# Fitting a Helical Minibinder to a Fungal Membrane Protein

Target, a transmembrane protein from Mucoromycotina (possibly a single domain): MLVLRRFLSTAKKEATIYQGPLANVAKKLKLFSITSLGLGTSISPLVFMIDVPVPMVAKTALVGAAIATSAASTGLIQWVMSPYVTKITQTQPDQITLHTLNLLAKEHQTTVPVSALAPSTRIFTTWMVTDPEAAKAFVAGRPAKPKSLFYIHPELCEEESEIKTIVDKVGVGQGF

Starting binder, 77 residues: MSSRKKETLKEIREFVKPLMKIQESLESVVAYLKSNSDGNSGSIEVIEAFLEHFTEEVAALKEFLDEMEEIIERKEQ

Predicted structure:
Amino acid sequence: MLVLRRFLSTAKKEATIYQGPLANVAKKLKLFSITSLGLGTSISPLVFMIDVPVPMVAKTALVGAAIATSAASTGLIQWVMSPYVTKITQTQPDQITLHTLNLLAKEHQTTVPVSALAPSTRIFTTWMVTDPEAAKAFVAGRPAKPKSLFYIHPELCEEESEIKTIVDKVGVGQGF
Amino acid sequence: MSSRKKETLKEIREFVKPLMKIQESLESVVAYLKSNSDGNSGSIEVIEAFLEHFTEEVAALKEFLDEMEEIIERKEQ
């Protein structure tokens, strides 16, 4: 503990400037969706093993409905939650790191210059990246594809905070 | 602008409703299989576990949509 505290005192400190209030729910949803898809796909052989006097069409319909509902729910949840920002950290004043969740609900870090952010025009998003080549991303320390769309709650930013300053400079995409 | 976010949430809820209806039908089919099967209880238990898990997933999605809407409405006061 003391050694870790000393590192934070002498190293360039990464500061959390924003925390998404629904980050835990978003993580649960992404995990549920993948598990549901896995289970829905896995019941296919089990349905055909059941010795019940029903038509093959009925067994096929059950399997099809289970897979279709799991795929539809997974697609919806992954699409809705992909841009949700769980937190924003900052090490340098001219760039920020937006933390999101990947398909497997693992932390996806996208570092982008503030100047490359603009108000988004997409539904359920607030920011977009205008210069994708300026962004870098990592998952568990390994390079990853940067995300280009983000959702933050500008309503929750404290007055005179660093994040509020950034939000005022960039704006938020909600259309006029 | 908050009205647009609320309208989007409403549209997502309307997309979820058919999934819930299909799930209710699946529950009825599984109940029929369970009543008419005398040797496949392990296989039916796995299918029932899937339905229960999917129900929990939909409930969590409703929770997320409800909490998101509350955040938006709280700031509009």

The binder's two helices lie across a largely hydrophobic, helical surface that includes target L29, F32, L39, I43, L62 and L76, interspersed with serines and threonines. The binder's ends reach the target loop residues F124 and Q174 and the nearby E155. All structures and outcomes here are model predictions, so experiments might tell a different story.

## 1. L9M, F50L and F54Y

What happens with L9M in helix 1 and F50L and F54Y in helix 2?

Result: The mutant scores below the starting design, which remains the running best. Originally, binder L9 touches target F124, binder F50 rests among target L39, G40, I43 and A66, and binder F54 covers target T69 and S73. The mutant cannot be placed reliably, so its contacts and the mutation responsible are unknown.

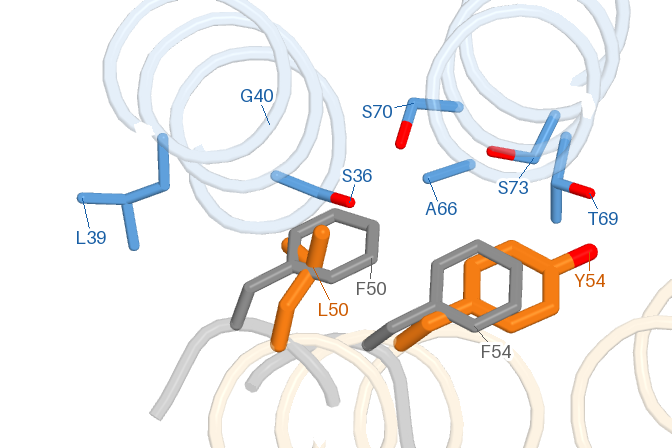
F50L and F54Y near target L39, A66, T69 and S73, with old side chains gray, new ones orange and target residues blue. In every panel, a dashed line is a polar contact in that particular model; the description keeps to bonds found in a majority of the models.

## 2. R4E, F54N and K75L

How does the binder respond to R4E, F54N and K75L?

Result: The score is essentially unchanged, and the mutations are dropped. In helix 1, position 4 loses its faint contact with the target. In helix 2, N54 exchanges the ring's packing for a hydrogen bond to target S36, while L75 gives up a hydrogen bond to the backbone of target E155 but reaches target L156. These trades may offset one another.

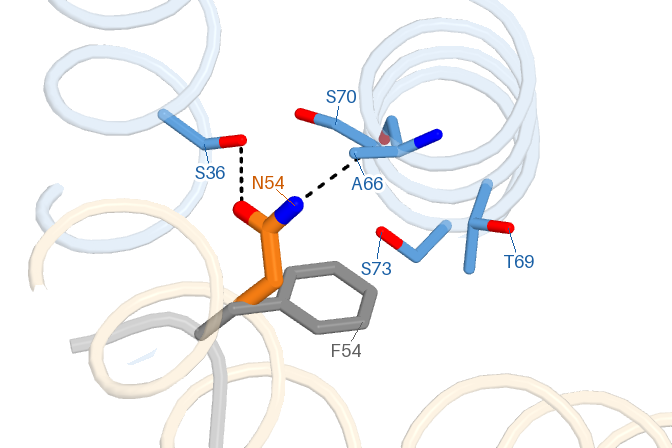
F54N beside target S36, T69 and S73.

## 3. L26N

What does L26N do in the middle of helix 1?

Result: It brings a large predicted gain and becomes the running best. Binder L26 only grazes target L62, A65, A66 and T69, whereas N26 settles against target L62. Binder L19, I22 and V30 gain contacts with target A72, A65 and L62, respectively. The slightly smaller side chain may let the helix seat better, though the contacts do not show why a polar one suits.

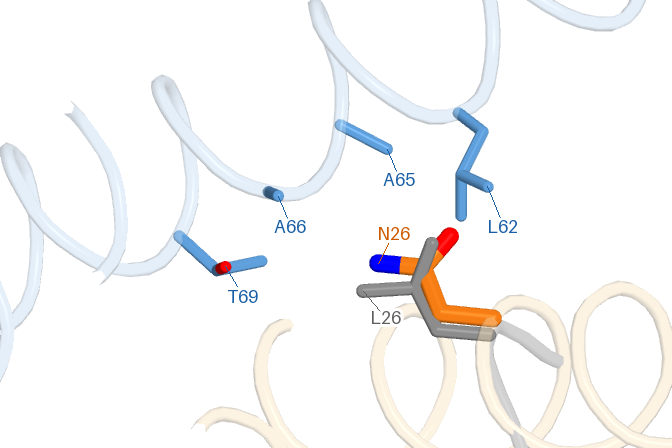
L26N among target L62, A65, A66 and T69.

## 4. I47S and H53N

How do I47S and H53N, both in helix 2, affect the design?

Result: The calculation favors the pair, and both are carried forward. Binder I47 leans on target I43 and V47, while S47 hardly reaches the target. Binder N53 touches fewer residues than histidine but keeps the hydrogen bond to the backbone of target F32. Binder F50 now also meets target S36 and S70, so smaller neighbors may help its ring settle. Neither mutation can be credited alone.

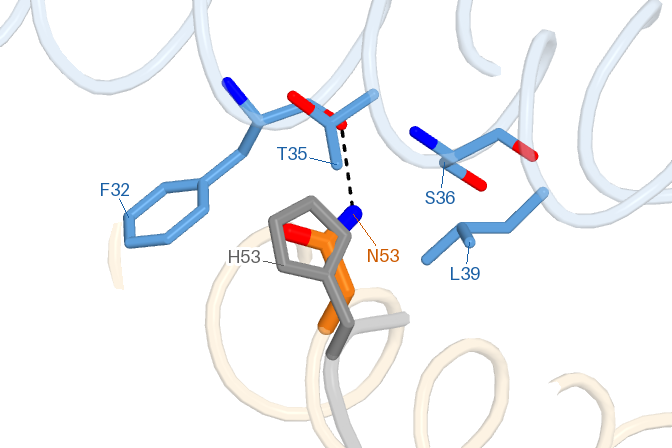
H53N beside target F32, T35, S36 and L39.

## 5. E45L

What follows from E45L in helix 2?

Result: The mutant scores level with the running best and is set aside. Neither glutamate nor leucine makes lasting contact with the target, so the added hydrophobic surface probably has nothing to bury against.

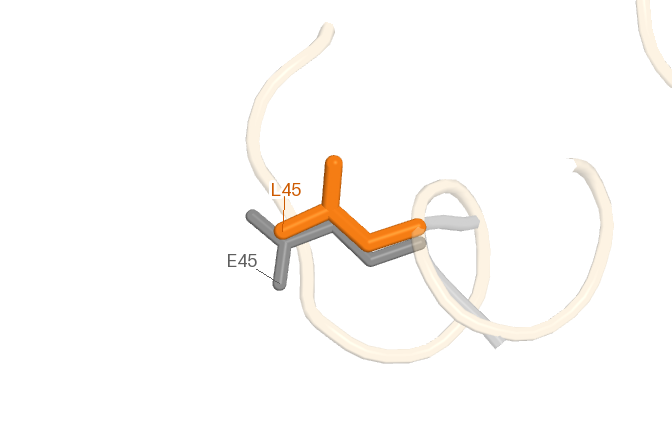
E45L, with no target residue close enough to be drawn.

## 6. N36G

What is the effect of N36G, late in helix 1?

Result: There is no clear predicted change, and N36 stays. The asparagine skims target P53 and V54, and glycine skims target V52 and P53. This side chain seems to contribute little at the edge of the site.

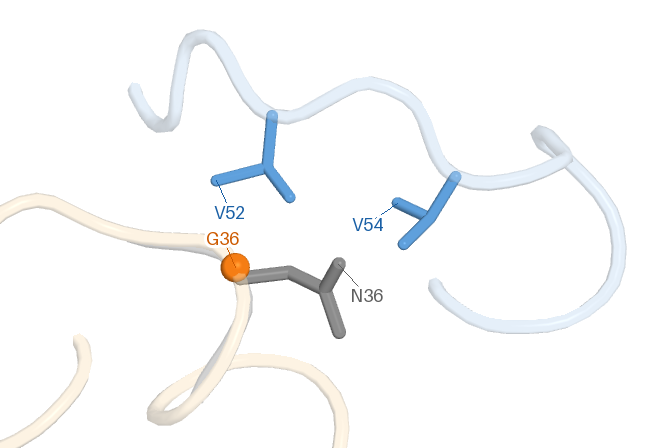
N36G near target V52 and V54.

## 7. I12M

How does I12M in helix 1 compare with the running best?

Result: This mutation gives a predicted loss and is discarded. Both side chains touch target F124, but contacts shift along the helix. Binder F15 moves from target A72 to F124, and binder L19 loses target T69. Flexible methionine may brace the helix less well than branched isoleucine.

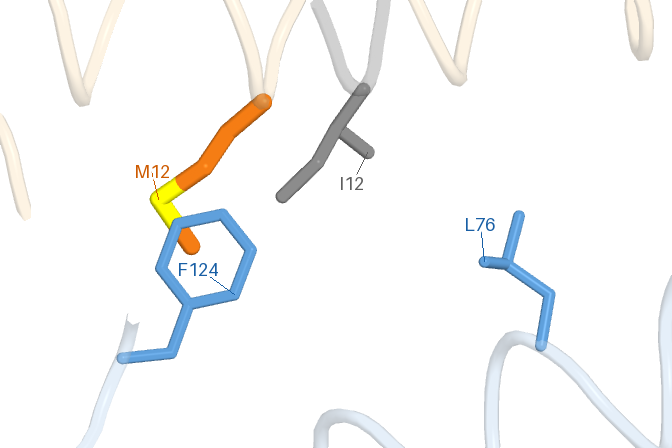
I12M beside target L76 and F124.

## 8. E56T and L61W

What happens when helix 2 carries E56T and L61W?

Result: The pair is disfavored by the calculation and is not kept. Position 56 touches target F32 either way. Binder W61 retains leucine's contact with target L29, adds target L76, I77 and M81, and hydrogen-bonds to target S73. Meanwhile, binder T8 and L9 lose target F176. The bulky ring may displace helix 1, although E56T could also contribute.

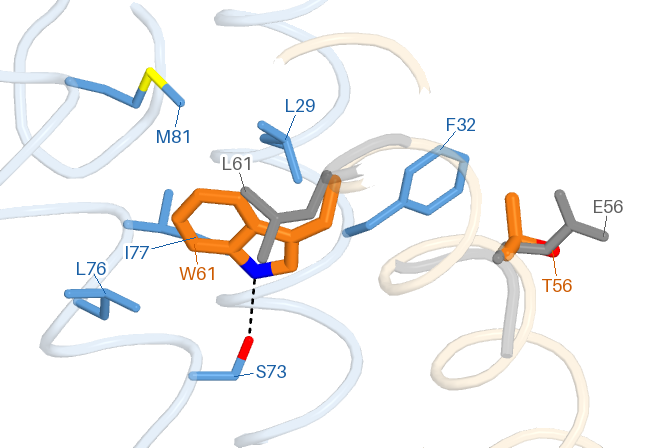
L61W and E56T near target L29, F32, S73, L76 and I77.

## 9. S47E and F54L

How does the design fare with S47E and F54L in helix 2?

Result: It scores far below the running best, so both are dropped. Binder E47 presses a charge against hydrophobic target I43 and L62, which serine only brushes. Binder L54 keeps target T69 but loses S73, and binder L19 loses target A72 and S73. Burying the charge is a plausible cause, especially as F54N is tolerated in mutant 2, but the effects are not separated.

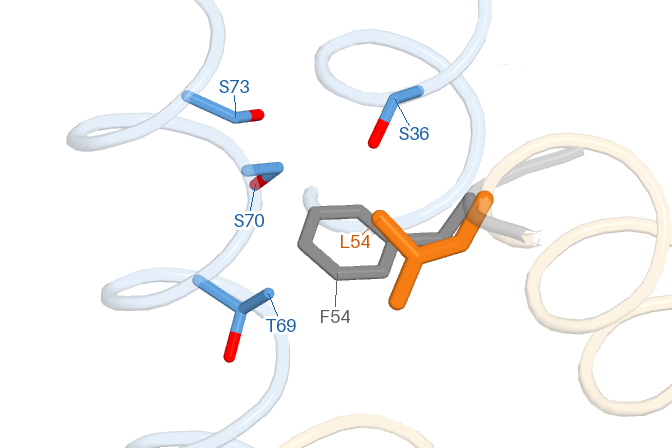
F54L beside target S36, T69, S70 and S73.

## 10. K5E, F64W and K75R

What comes of K5E in helix 1 with F64W and K75R in helix 2?

Result: This mutant scores above the running best and replaces it. Binder E5 gives up lysine's salt bridge to target E155, instead lying against target I123 and F124 and hydrogen-bonding to Y151. Binder R75 now pairs with target E155, where K75 paired with target E158. Binder W64 keeps target L22, V25, L29 and M81 and extends to V80 and F124. Fuller packing and rearranged polar contacts may both help.

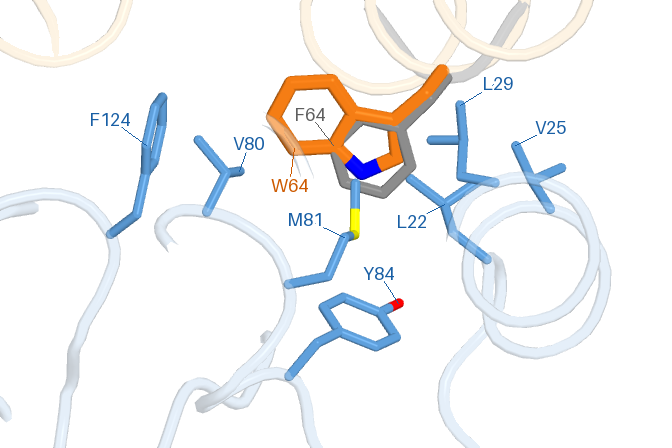
F64W among target L22, V25, L29, V80, M81 and F124.

## 11. V46L, N53V and E56L

What do V46L, N53V and E56L do to helix 2?

Result: The calculation has no clear preference, so the running best stands. Binder position 46 shifts from target L46 to target L39, S42 and I43, and position 56 stays on target F32. Binder V53 cannot make asparagine's hydrogen bond to the target backbone but covers target F32, T35, S36 and L39. The added packing may compensate.

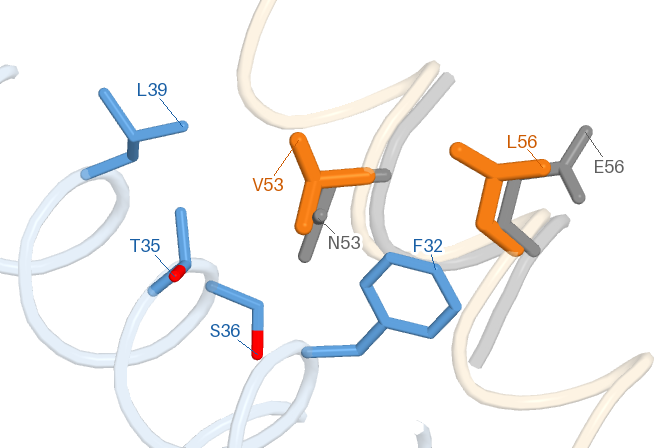
N53V and E56L beside target F32, T35, S36 and L39.

## 12. A60L

What is the effect of A60L in helix 2?

Result: The score barely moves, and alanine stays. Leucine keeps target L29 and F32 and adds K28, but binder E63 loses both its salt bridge to that lysine and its contact with target V25. One interaction seems to displace another.

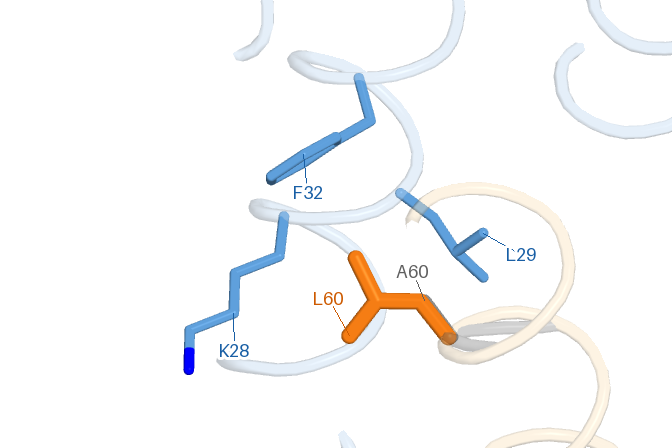
A60L beside target K28, L29 and F32.

## 13. N36G and I71L

How does N36G fare alongside I71L in helix 2?

Result: Neither a gain nor a loss is predicted, and the pair is left out. Binder G36 again sits at the margin, near target V52. Binder L71 preserves isoleucine's contacts with target L22 and H153 and adds L156, suggesting that either aliphatic shape fits.

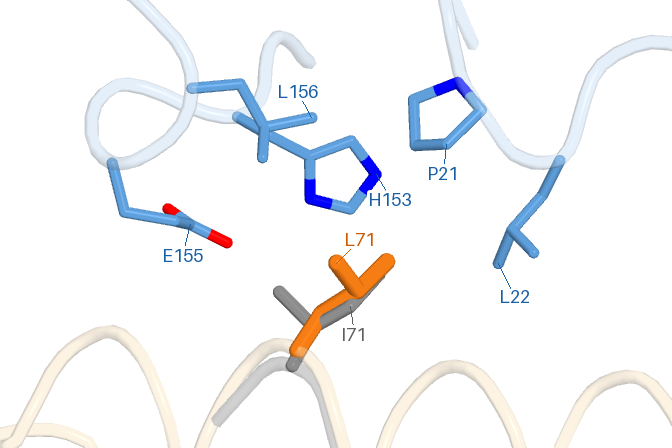
I71L near target L22, H153 and L156.

## 14. I12M and W64F

What happens when I12M is combined with W64F?

Result: The combination scores below the running best and is discarded. Position 12 moves from target L76 to V80. The smaller ring at 64 loses target L29 and F124, and binder M68 also loses target F124. This fits a role for tryptophan in filling the pocket, but I12M is disfavored alone and could explain the loss.

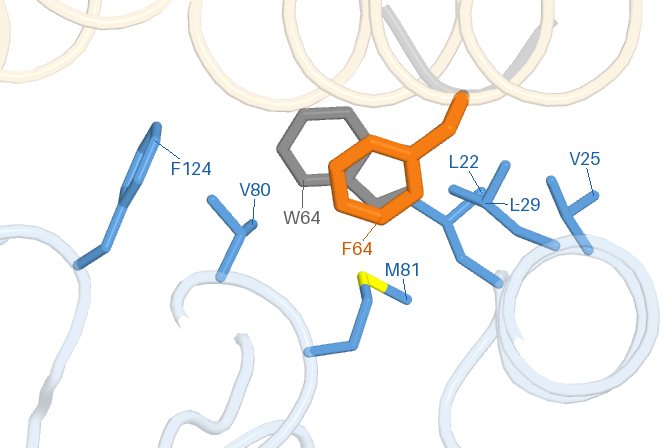
W64F among target L22, V25, L29, V80, M81 and F124.

## 15. E67R

What does the charge reversal E67R do in helix 2?

Result: It ties with the running best and is not adopted. Both side chains lie against target L22, and arginine adds a hydrogen bond to the backbone of target P21. Lost contacts from binder Y32 to target A58 and binder S43 to target V47 may offset that bond.

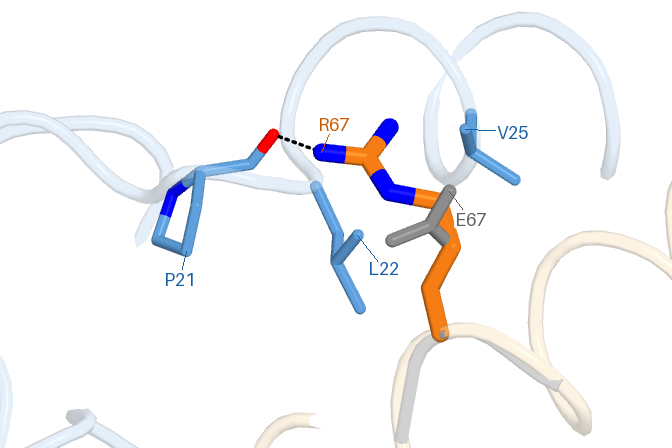
E67R near target P21, L22 and V25.

## What this target wants

The best design is mutant 10, carrying K5E, L26N, I47S, H53N, F64W and K75R. It scores far above the start, with a confidently predicted interface.

Final binder: MSSREKETLKEIREFVKPLMKIQESNESVVAYLKSNSDGNSGSIEVSEAFLENFTEEVAALKEWLDEMEEIIERREQ

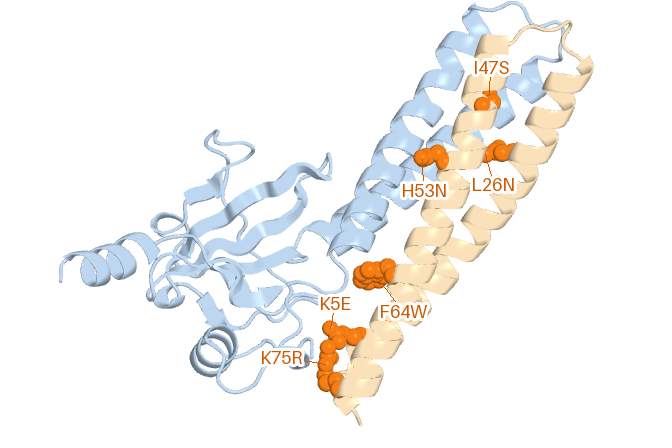
The final complex, with the target pale blue, the binder pale orange and side chains that differ from the start as orange spheres.

The predictions favor a hydrophobic core on helix 2: binder F50 over target L39 and I43, F54 over target T69 and S73, and W64 in the pocket around target V25, M81 and F124. Binder L61 and M68 flank the tryptophan, while I12, F15, L19 and I22 line helix 1's side of the interface.

Polar residues suit particular spots. Asparagine at binder position 26 has the strongest individual support, while S47 with N53, and E5 with W64 and R75, are favored as groups. Binder E57, never varied, hydrogen-bonds to target S36 and S73.

The calculation disfavors methionine at binder position 12 and, less certainly, tryptophan at 61, glutamate at 47 with leucine at 54, and changing both rings at 50 and 54 along with L9. The substitutions tried at 36, 45, 60 and 67 offer no predicted benefit.